User: The target is an acyl-CoA thioester hydrolase from Rubritalea, possibly just one domain of it. The site spans several strands and nearby loops, including both ends of the chain, and the binder is a nanobody.

Target sequence: MKEFPVYERRVQFCDTDMARIVHFSKVLCMVEEAEHALLHDIGVPAVDRDGGFPKVHVEIDYRSPLRYRDIAAIQFRLLEVGSKSLSYGFRIYVGERLAAEGRITTVLIDMEGKSRVISDEWRQTLSEYVADWEDVGQLGA

Starting nanobody: EVQLVESGGGLVQAGGSLRLSCVASGITVGKRYMAWYRQPPGNERDWVATIGALAIQYADSVKGRFTVSRDNAKNTLYLQMNSLEPEDTATYYCWDLGLDIWGQGTLVTVSS

Predicted starting complex, target first:
């Protein structure tokens, strides 16, 4: 079984708001960076000339703030390959501290926005990365 | 099969030094996000240090005394521990975030 590598990125000033922490919506942008980078690396691009994988469901719990210059480490795992959909879990750490966690679901669409079945070739590639997921609590619990 | 195996623990006098090793198999250490934790006798695991692609971070209690490094040729993560104190006595564990796996640990005992 193959894995998605941890995606790391430094919090930029433009990610933050007046509270001096990362805006809640920017946390989702960081998760999307990880999703797209990992899909690209395995040859199943999140967006190409034939369509893409827009998000149709997001669950996120904000556990602690991300601050300017923190290095966000994003653990991102494919949990299920549906007929037309992909389901993922994610956790975001700063050092040992859990900053956020949740789930996202995407659906494959064509250029007209209609859902379509994930090809056998992509399904075979994606199936190698499907992983078990347990709720956070193992670290520091 | 992916495994992390720690070694290099032992008995050392306060003020001494040890270098712990975490040898990986089944994966390449590379630039992976990995960490050292320790579990003092009768206590919970405490974070010691984290090394990723972008930076190394240390717990306040070990800053300036401990150094994390890695040697990709040996596929090994290191923890160099200097100026050891009795409070550093613990079983030390290597952890990989991406796979969420732990080594079996290596015991460090610091005597006064």
């Amino acid at each position: 079984m193959k894995e998605f590598p941890v995606y790391e990125r430094r919090v930029q000033f433009c990610d933050t708001d007046m509270a001096r922490i990362v805006h809640f919506s920017k946390v989702l942008c960081m998760v999307e960076e990880a999703e797209h980078a990992l899909l690209h690396d395995i040859g199943v691009p999140a967006v190409d000339r034939d369509g893409g994988f827009p998000k149709v469901h997001v669950e996120i719990d904000y556990r602690s703030p991300l601050r300017y210059r923190d290095i966000a480490a994003i653990q991102f795992r494919l949990l299920e390959v549906g007929s037309k959909s992909l389901s993922y879990g994610f956790r975001i750490y700063v050092g040992e501290r859990l900053a956020a966690e949740g789930r996202i679901t995407t659906v494959l669409i064509d250029m007209e926005g209609k859902s379509r079945v994930i090809s056998d070739e992509w399904r075979q590639t994606l199936s190698e990365y499907v992983a078990d997921w347990e709720d956070v609590g193992q670290l520091g619990a | 099969e992916v495994q992390l195996v720690e070694s290099g623990g032992g008995l050392v006098q306060a003020g001494g030094s040890l270098r712990l090793s975490c040898v990986a198999s089944g994966i390449t250490v590379g630039k992976r996000y990995m960490a050292w934790y320790r579990q003092p006798p009768g206590n919970e695991r405490d974070w010691v240090a984290t090394i990723g692609a972008l930076a190394i971070q240390y717990a306040d209690s070990v800053k300036g005394r401990f150094t994390v490094s890695r040697d990709n040729a040996k596929n090994t993560l290191y923890l160099q521990m200097n100026s050891l104190e009795p409070e550093d006595t613990a079983t030390y564990y290597c952890w990989d975030l991406g796979l969420d796996i732990w080594g079996q640990g290596t015991l460090v005992t610091v005597s006064s």

How do they meet?

Model: Every effect described here is judged from a modelled interface, so structures and outcomes are computed, not measured. Numbering runs sequentially along each chain, without an antibody scheme.

In the binder's CDR1, Arg32 forms a salt bridge with target Glu3, while Tyr33 lies against target Val6, Glu8 and Ala73 and hydrogen-bonds to the backbone of target Gly95. CDR2 meets the strand carrying target Glu8, and the CDR3 backbone bonds to target Gln75 and Arg77. This design is the first reference, and any variant that outranks the reference replaces it.

User: What does changing binder Leu97 to Tyr do?

Model: The variant ranks lower. In CDR3, Leu97 rests against target Val6, Gln75 and Tyr93. A larger ring may fit poorly there, but the variant has no reliable placement to confirm that.

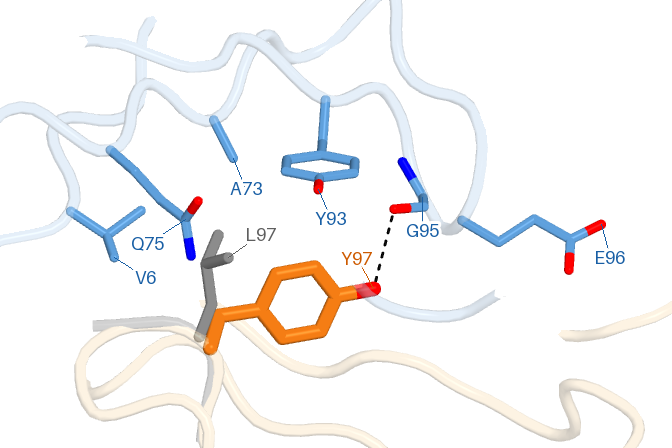
Leu97 to Tyr near target Val6, Gln75 and Tyr93, with the old side chain gray, the new one orange and target residues blue. Dashes in these pictures mark polar contacts in a single prediction; the discussion ignores those that don't recur across predictions.

User: And Tyr33 to Met with Leu97 to Asp?

Model: Predicted affinity is far lower. Met lacks the ring and hydroxyl of Tyr33, and Asp puts a charge where leucine met a partly nonpolar target surface. Either could hurt, and the new arrangement is uncertain.

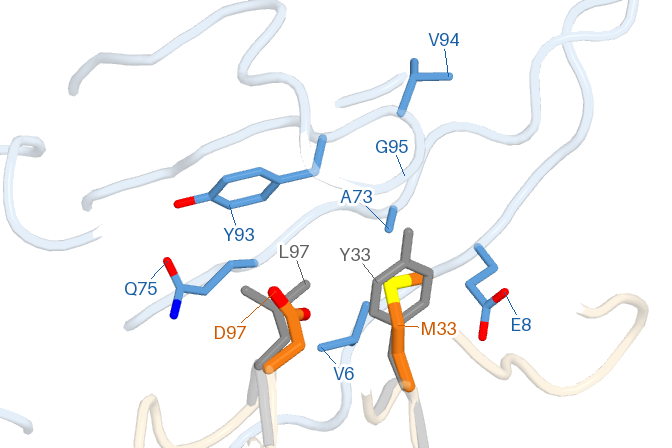
Tyr33 to Met and Leu97 to Asp, overlaid on the reference pose near target Val6, Glu8 and Tyr93.

User: What about Gly52 to Arg with Asp100 to His?

Model: This ranks far lower. Gly52 in CDR2 only grazes target Glu8, and Asp100 in CDR3 sits loosely near target Arg77 and Arg91. Crowding or lost charge attraction is conceivable, but these faint contacts do not explain the drop, and the variant's position is unresolved.

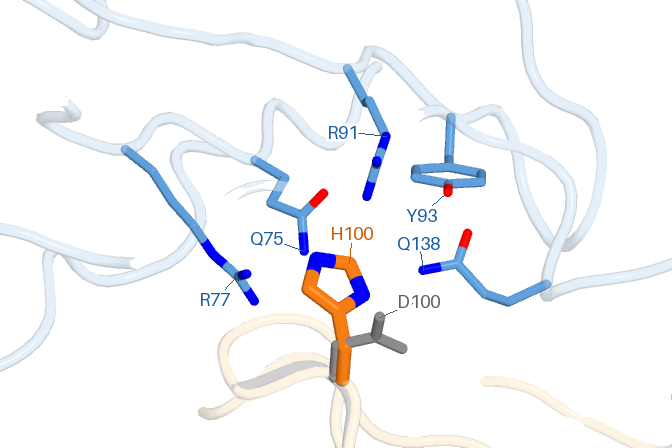
Asp100 to His, overlaid on the reference pose near target Gln75, Arg77 and Arg91.

User: How does Tyr33 to Ala with Asp100 to Ser fare?

Model: It is predicted to bind more weakly. Alanine is probably too short to cover target Val6, Glu8 and Ala73 as tyrosine does. However, no dependable structure emerges, and the serine may contribute.

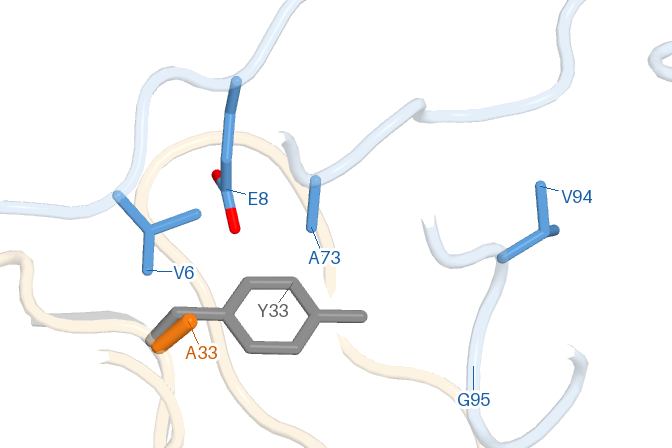
Tyr33 to Ala beside target Val6, Glu8 and Ala73.

User: Suppose Leu97 goes to Val?

Model: That change is predicted to be damaging. Valine is still hydrophobic, but may fall short of target Val6 and Tyr93, though its contacts are uncertain. Since tyrosine also loses, shape seems to matter here.

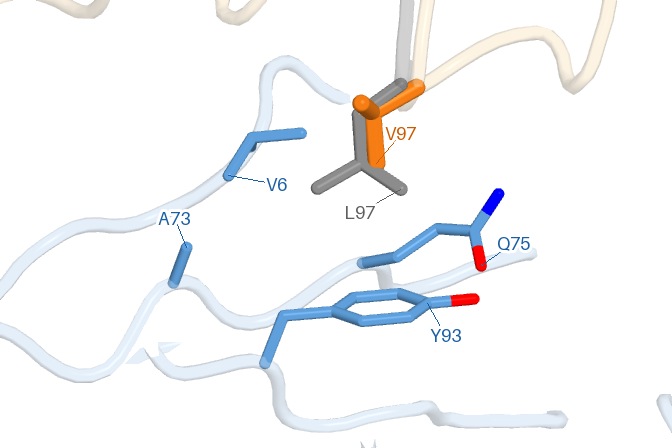
Leu97 to Val among target Val6, Ala73, Gln75 and Tyr93.

User: What happens with Tyr33 to Phe and Leu54 to Glu?

Model: Predicted binding is much weaker. Phe lacks the hydroxyl for bonding to target Gly95. In CDR2, Leu54 touches target Glu8, Arg9 and Ile71, so glutamate could sacrifice nonpolar contact and repel that Glu8. Both are inferences, as the variant cannot be placed with confidence.

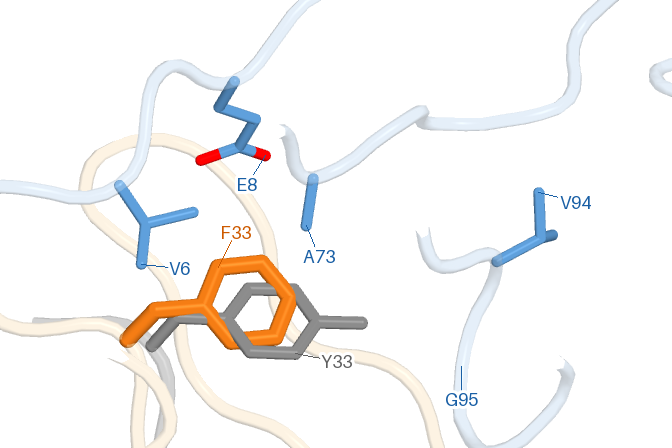
Tyr33 to Phe near target Val6, Glu8 and Gly95.

User: And Lys31 to Arg with Leu97 to Thr?

Model: The pair ranks lower. Lys31 in CDR1 only brushes target Glu8, and arginine keeps its charge. The shorter, more polar threonine is the likelier cause, although it is not tested alone and the binding geometry is unclear.

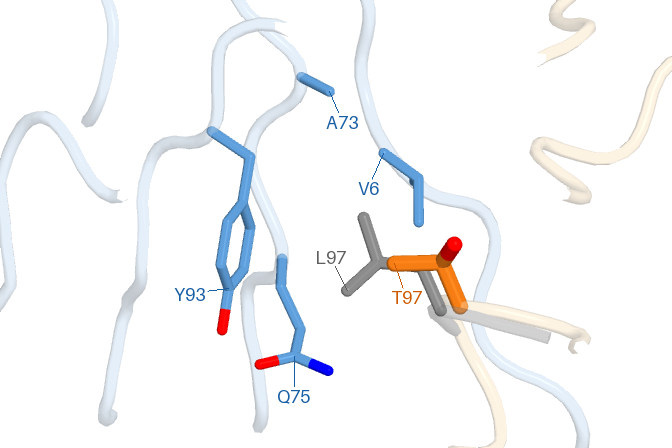
Leu97 to Thr beside target Val6, Gln75 and Tyr93.

User: What does Leu99 to His do?

Model: It lowers predicted affinity. Leu99 in CDR3 leans on target Glu3, with its backbone bonded to target Arg77. Histidine may offer a poorer packing surface, but its own contacts cannot be read reliably.

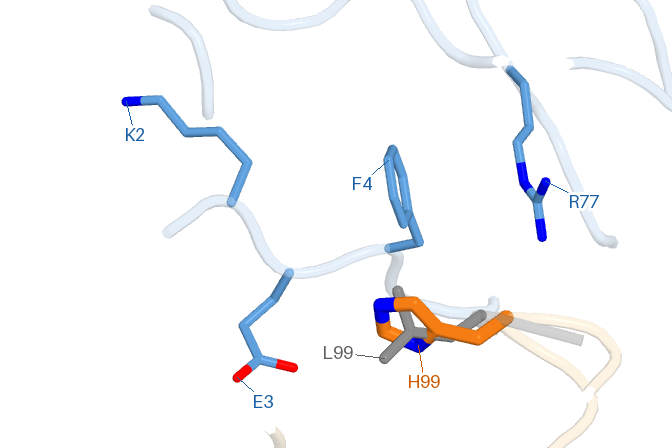
Leu99 to His near target Lys2, Glu3, Phe4 and Arg77.

User: How about Leu54 to Ile with Leu99 to Val?

Model: This variant ranks below the reference. Both replacements branch closer to the backbone, which might spoil the fit against target Ile71 and Glu3, respectively. The modelled complex is too uncertain to say.

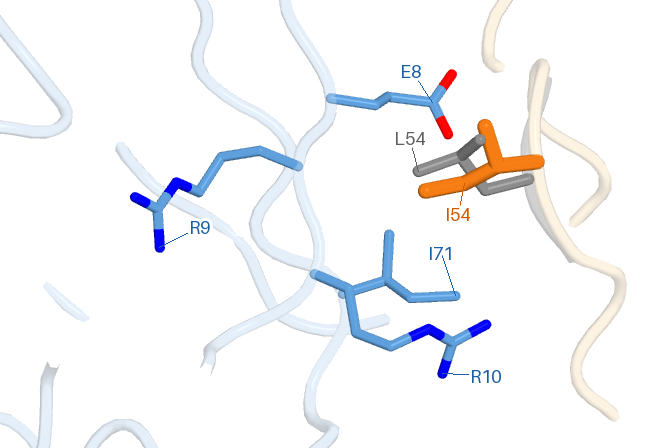
Leu54 to Ile beside target Glu8, Arg9 and Ile71.

User: And Ala55 to Ser with Gln57 to Lys?

Model: Together they are predicted to be damaging. Both sit in CDR2, where Ala55 skims target Ile71 and Gln57 skims target Val94 and Gly95. With such marginal contacts and no trustworthy new structure, the loss is unexplained.

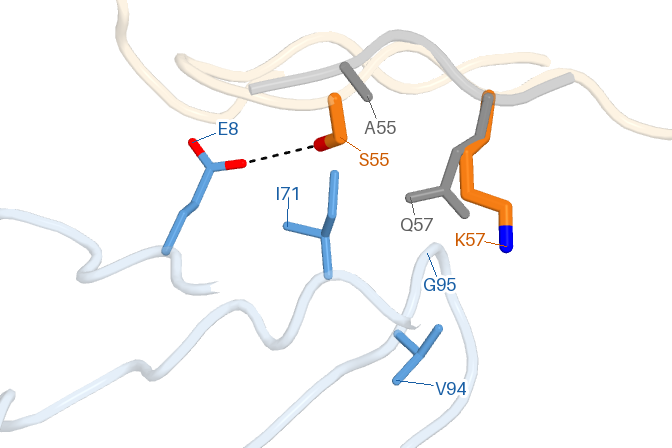
Ala55 to Ser and Gln57 to Lys near target Glu8, Ile71, Val94 and Gly95.

User: What about Gly98 to Asn?

Model: It ranks higher and becomes the reference. Gly98 in CDR3 offers only a backbone hydrogen bond to target Arg77. Asparagine keeps that, adds a backbone bond to target Gln75, touches target Val6, and bonds to target Glu3 and the backbone of target Phe4. These gains apparently outweigh binder Leu97 losing its contacts with target Val6 and Gln75.

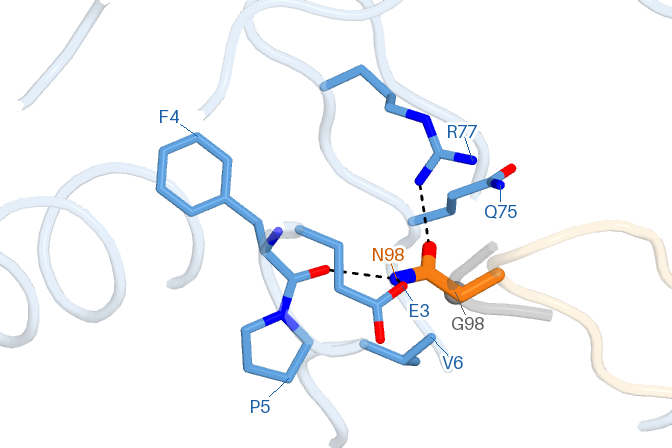
Gly98 to Asn among target Glu3, Phe4, Val6, Gln75 and Arg77.

User: How does Ala55 to Ser with Asp100 to Pro compare?

Model: It is predicted to bind more tightly, and both changes carry forward. Ser55 hydrogen-bonds to target Glu8 through backbone and side chain, and settles against target Ile71. Pro100 meets target Gly137, where aspartate has no steady partner, and may stiffen CDR3.

Elsewhere, binder Tyr33, Gln57 and Trp95 gain contact with target Leu139, Gly95 and Gly137, respectively. Binder Leu54 lets go of target Arg9, and binder Asn98 of target Glu3 and Val6. Neither change earns sole credit, particularly as the same serine loses when paired with Lys57.

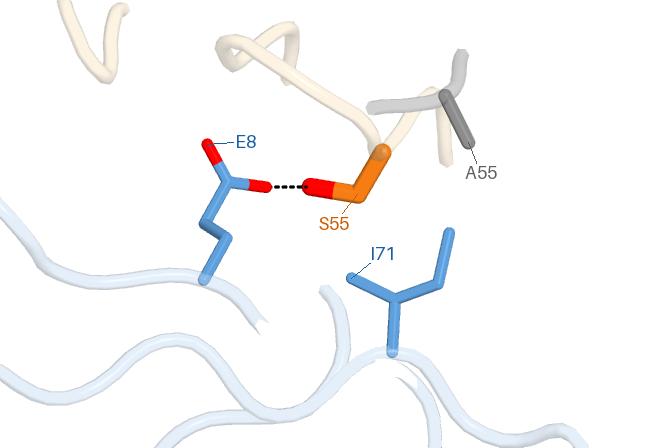
Ala55 to Ser beside target Glu8 and Ile71.

User: What if Asn98 goes to Gln?

Model: The change is predicted to be tolerated, ranking about the same, so Asn98 stays. Glutamine preserves the bond to the backbone of target Phe4 and adds contacts with target Val6, Gln75 and Arg77 without evident benefit. The shared amide may be what counts.

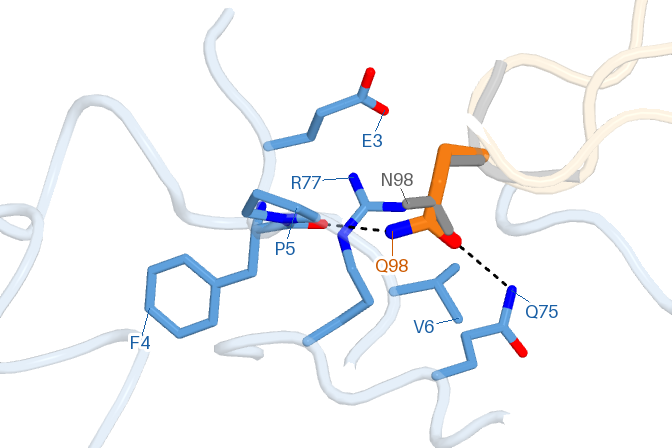
Asn98 to Gln near target Phe4, Val6, Gln75 and Arg77.

User: And Tyr33 to Trp with Leu97 to Val?

Model: Predicted affinity falls sharply. In this reference, Leu97 nestles among target Gln75, Tyr93 and Gly137 through Leu139, and Tyr33 also reaches target Leu139. Tryptophan may crowd this region while valine underfills it, though the variant has no convincing placement.

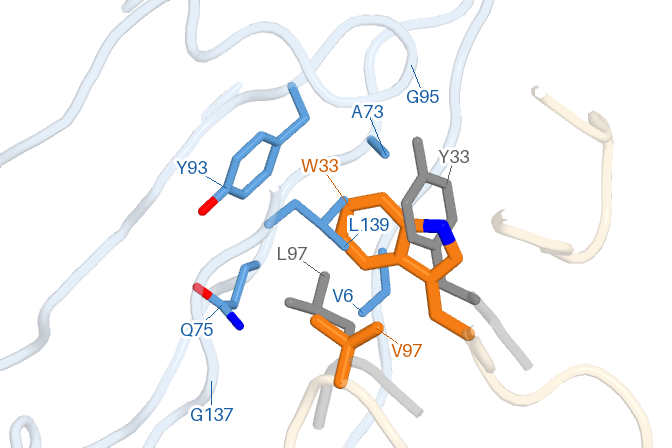
Tyr33 to Trp and Leu97 to Val among target Val6, Tyr93, Gly137 and Leu139.

User: What comes of Ala53 to Asp with Leu99 to Tyr?

Model: The pair is predicted to be advantageous and joins the reference. In CDR2, Asp53 keeps alanine's backbone bond to target Glu8. Tyr99 still lies against target Glu3 and adds a hydrogen bond to the backbone of target Met1, while binder Thr50 gains contact with target Gly95. Tyrosine's reach may offer what histidine and valine cannot, but its effect is not separated from the aspartate's.

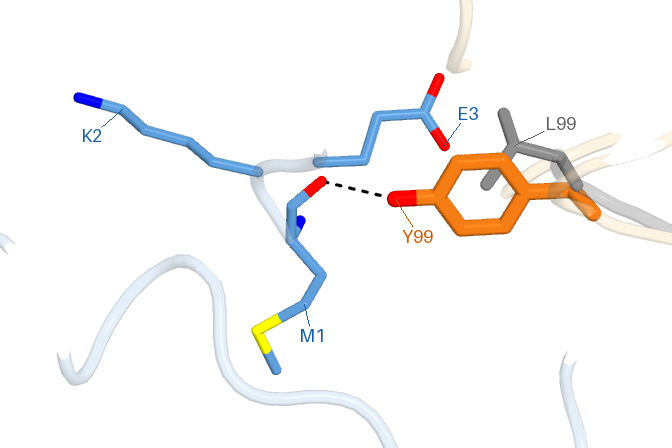
Leu99 to Tyr beside target Met1, Lys2 and Glu3.

User: And Thr50 to Ile?

Model: Predicted affinity is higher, making this the reference. Thr50 in CDR2 touches target Gly95, whereas isoleucine lies against target Glu96 and Leu139. A larger nonpolar side chain plausibly suits that leucine and the glutamate's carbon stem. Binder Gln57 also gains a bond to the backbone of target Glu96, and binder Tyr99 now rests on target Met1.

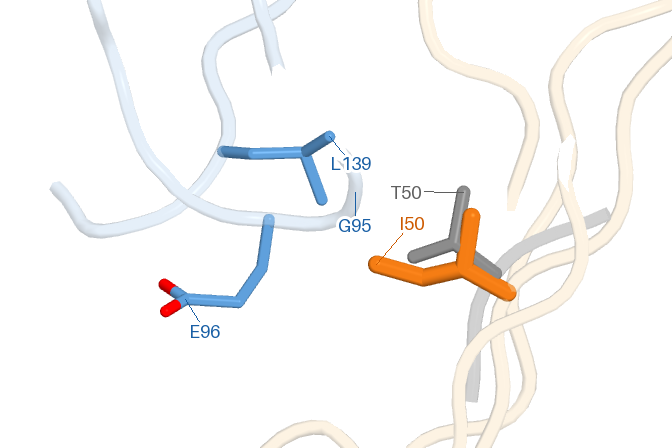
Thr50 to Ile near target Gly95, Glu96 and Leu139.

User: How does Asn98 to Gly with Pro100 to Asp fare?

Model: Restoring these starting residues ranks far lower. Glycine gives up the bonds to target Phe4 and Gln75, while aspartate keeps contact with target Gly137 but not Val136. Binder Leu97 regains target Val6 but loses target Gln75, Tyr93 and its backbone bond to Gly137, suggesting that its neighbours help seat CDR3.

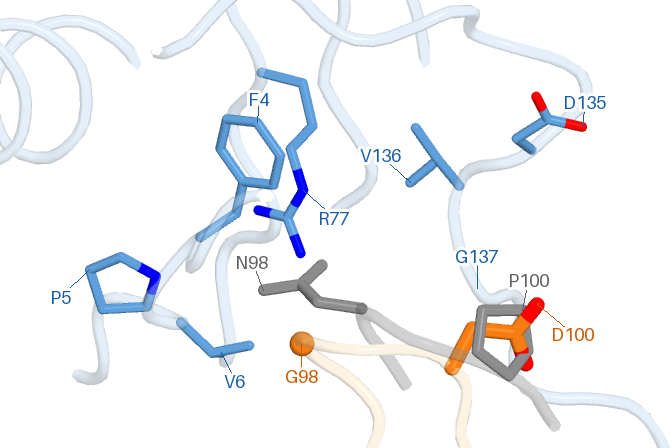
Asn98 to Gly and Pro100 to Asp near target Phe4, Arg77, Val136 and Gly137.

User: What does Asp53 to Pro do?

Model: The variant is predicted to bind much more weakly. Proline touches target Glu8 but loses the backbone hydrogen bond that both alanine and aspartate make, probably because it has no backbone NH. New bonds from binder Thr28 and Arg32 to target Glu3 and Phe4, respectively, do not compensate.

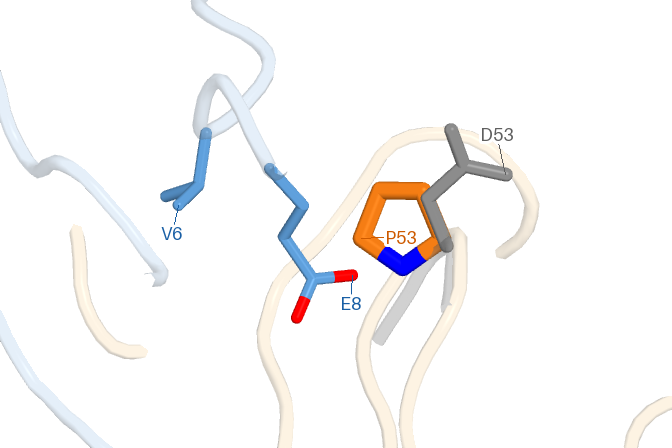
Asp53 to Pro beside target Val6 and Glu8.

User: Which design is best overall?

Model: It combines Thr50 to Ile, Ala53 to Asp, Ala55 to Ser, Gly98 to Asn, Leu99 to Tyr and Asp100 to Pro. It ranks far above the start, with a confidently predicted interface.

Final nanobody: EVQLVESGGGLVQAGGSLRLSCVASGITVGKRYMAWYRQPPGNERDWVAIIGDLSIQYADSVKGRFTVSRDNAKNTLYLQMNSLEPEDTATYYCWDLNYPIWGQGTLVTVSS

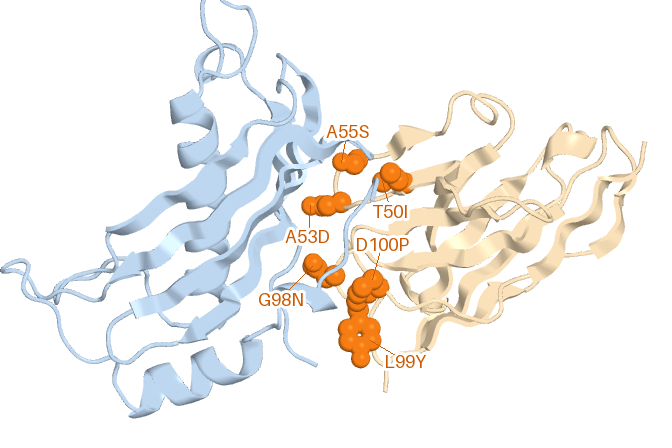
The final complex, with the target pale blue, the binder pale orange and side chains that differ from the start as orange spheres.

User: What does this target want from a binder?

Model: The predictions favor a core of binder Tyr33 and Leu97, supported by a nonpolar Ile50, all meeting target Leu139. In CDR2, they favor backbone hydrogen bonds from positions 53 to 55 to target Glu8, with leucine kept at 54. In CDR3, they favor an amide at 98, Asn or Gln, that reaches the backbone of target Phe4. A small hydroxyl at binder 55, tyrosine at 99 and proline at 100 also appear suitable, though each is supported only by paired changes.

The predictions argue against proline at binder 53, glycine at 98 and histidine at 99. Every variant replacing binder Tyr33, Leu54 or Leu97 also ranks lower, even with similar side chains, although only Leu97 is changed on its own.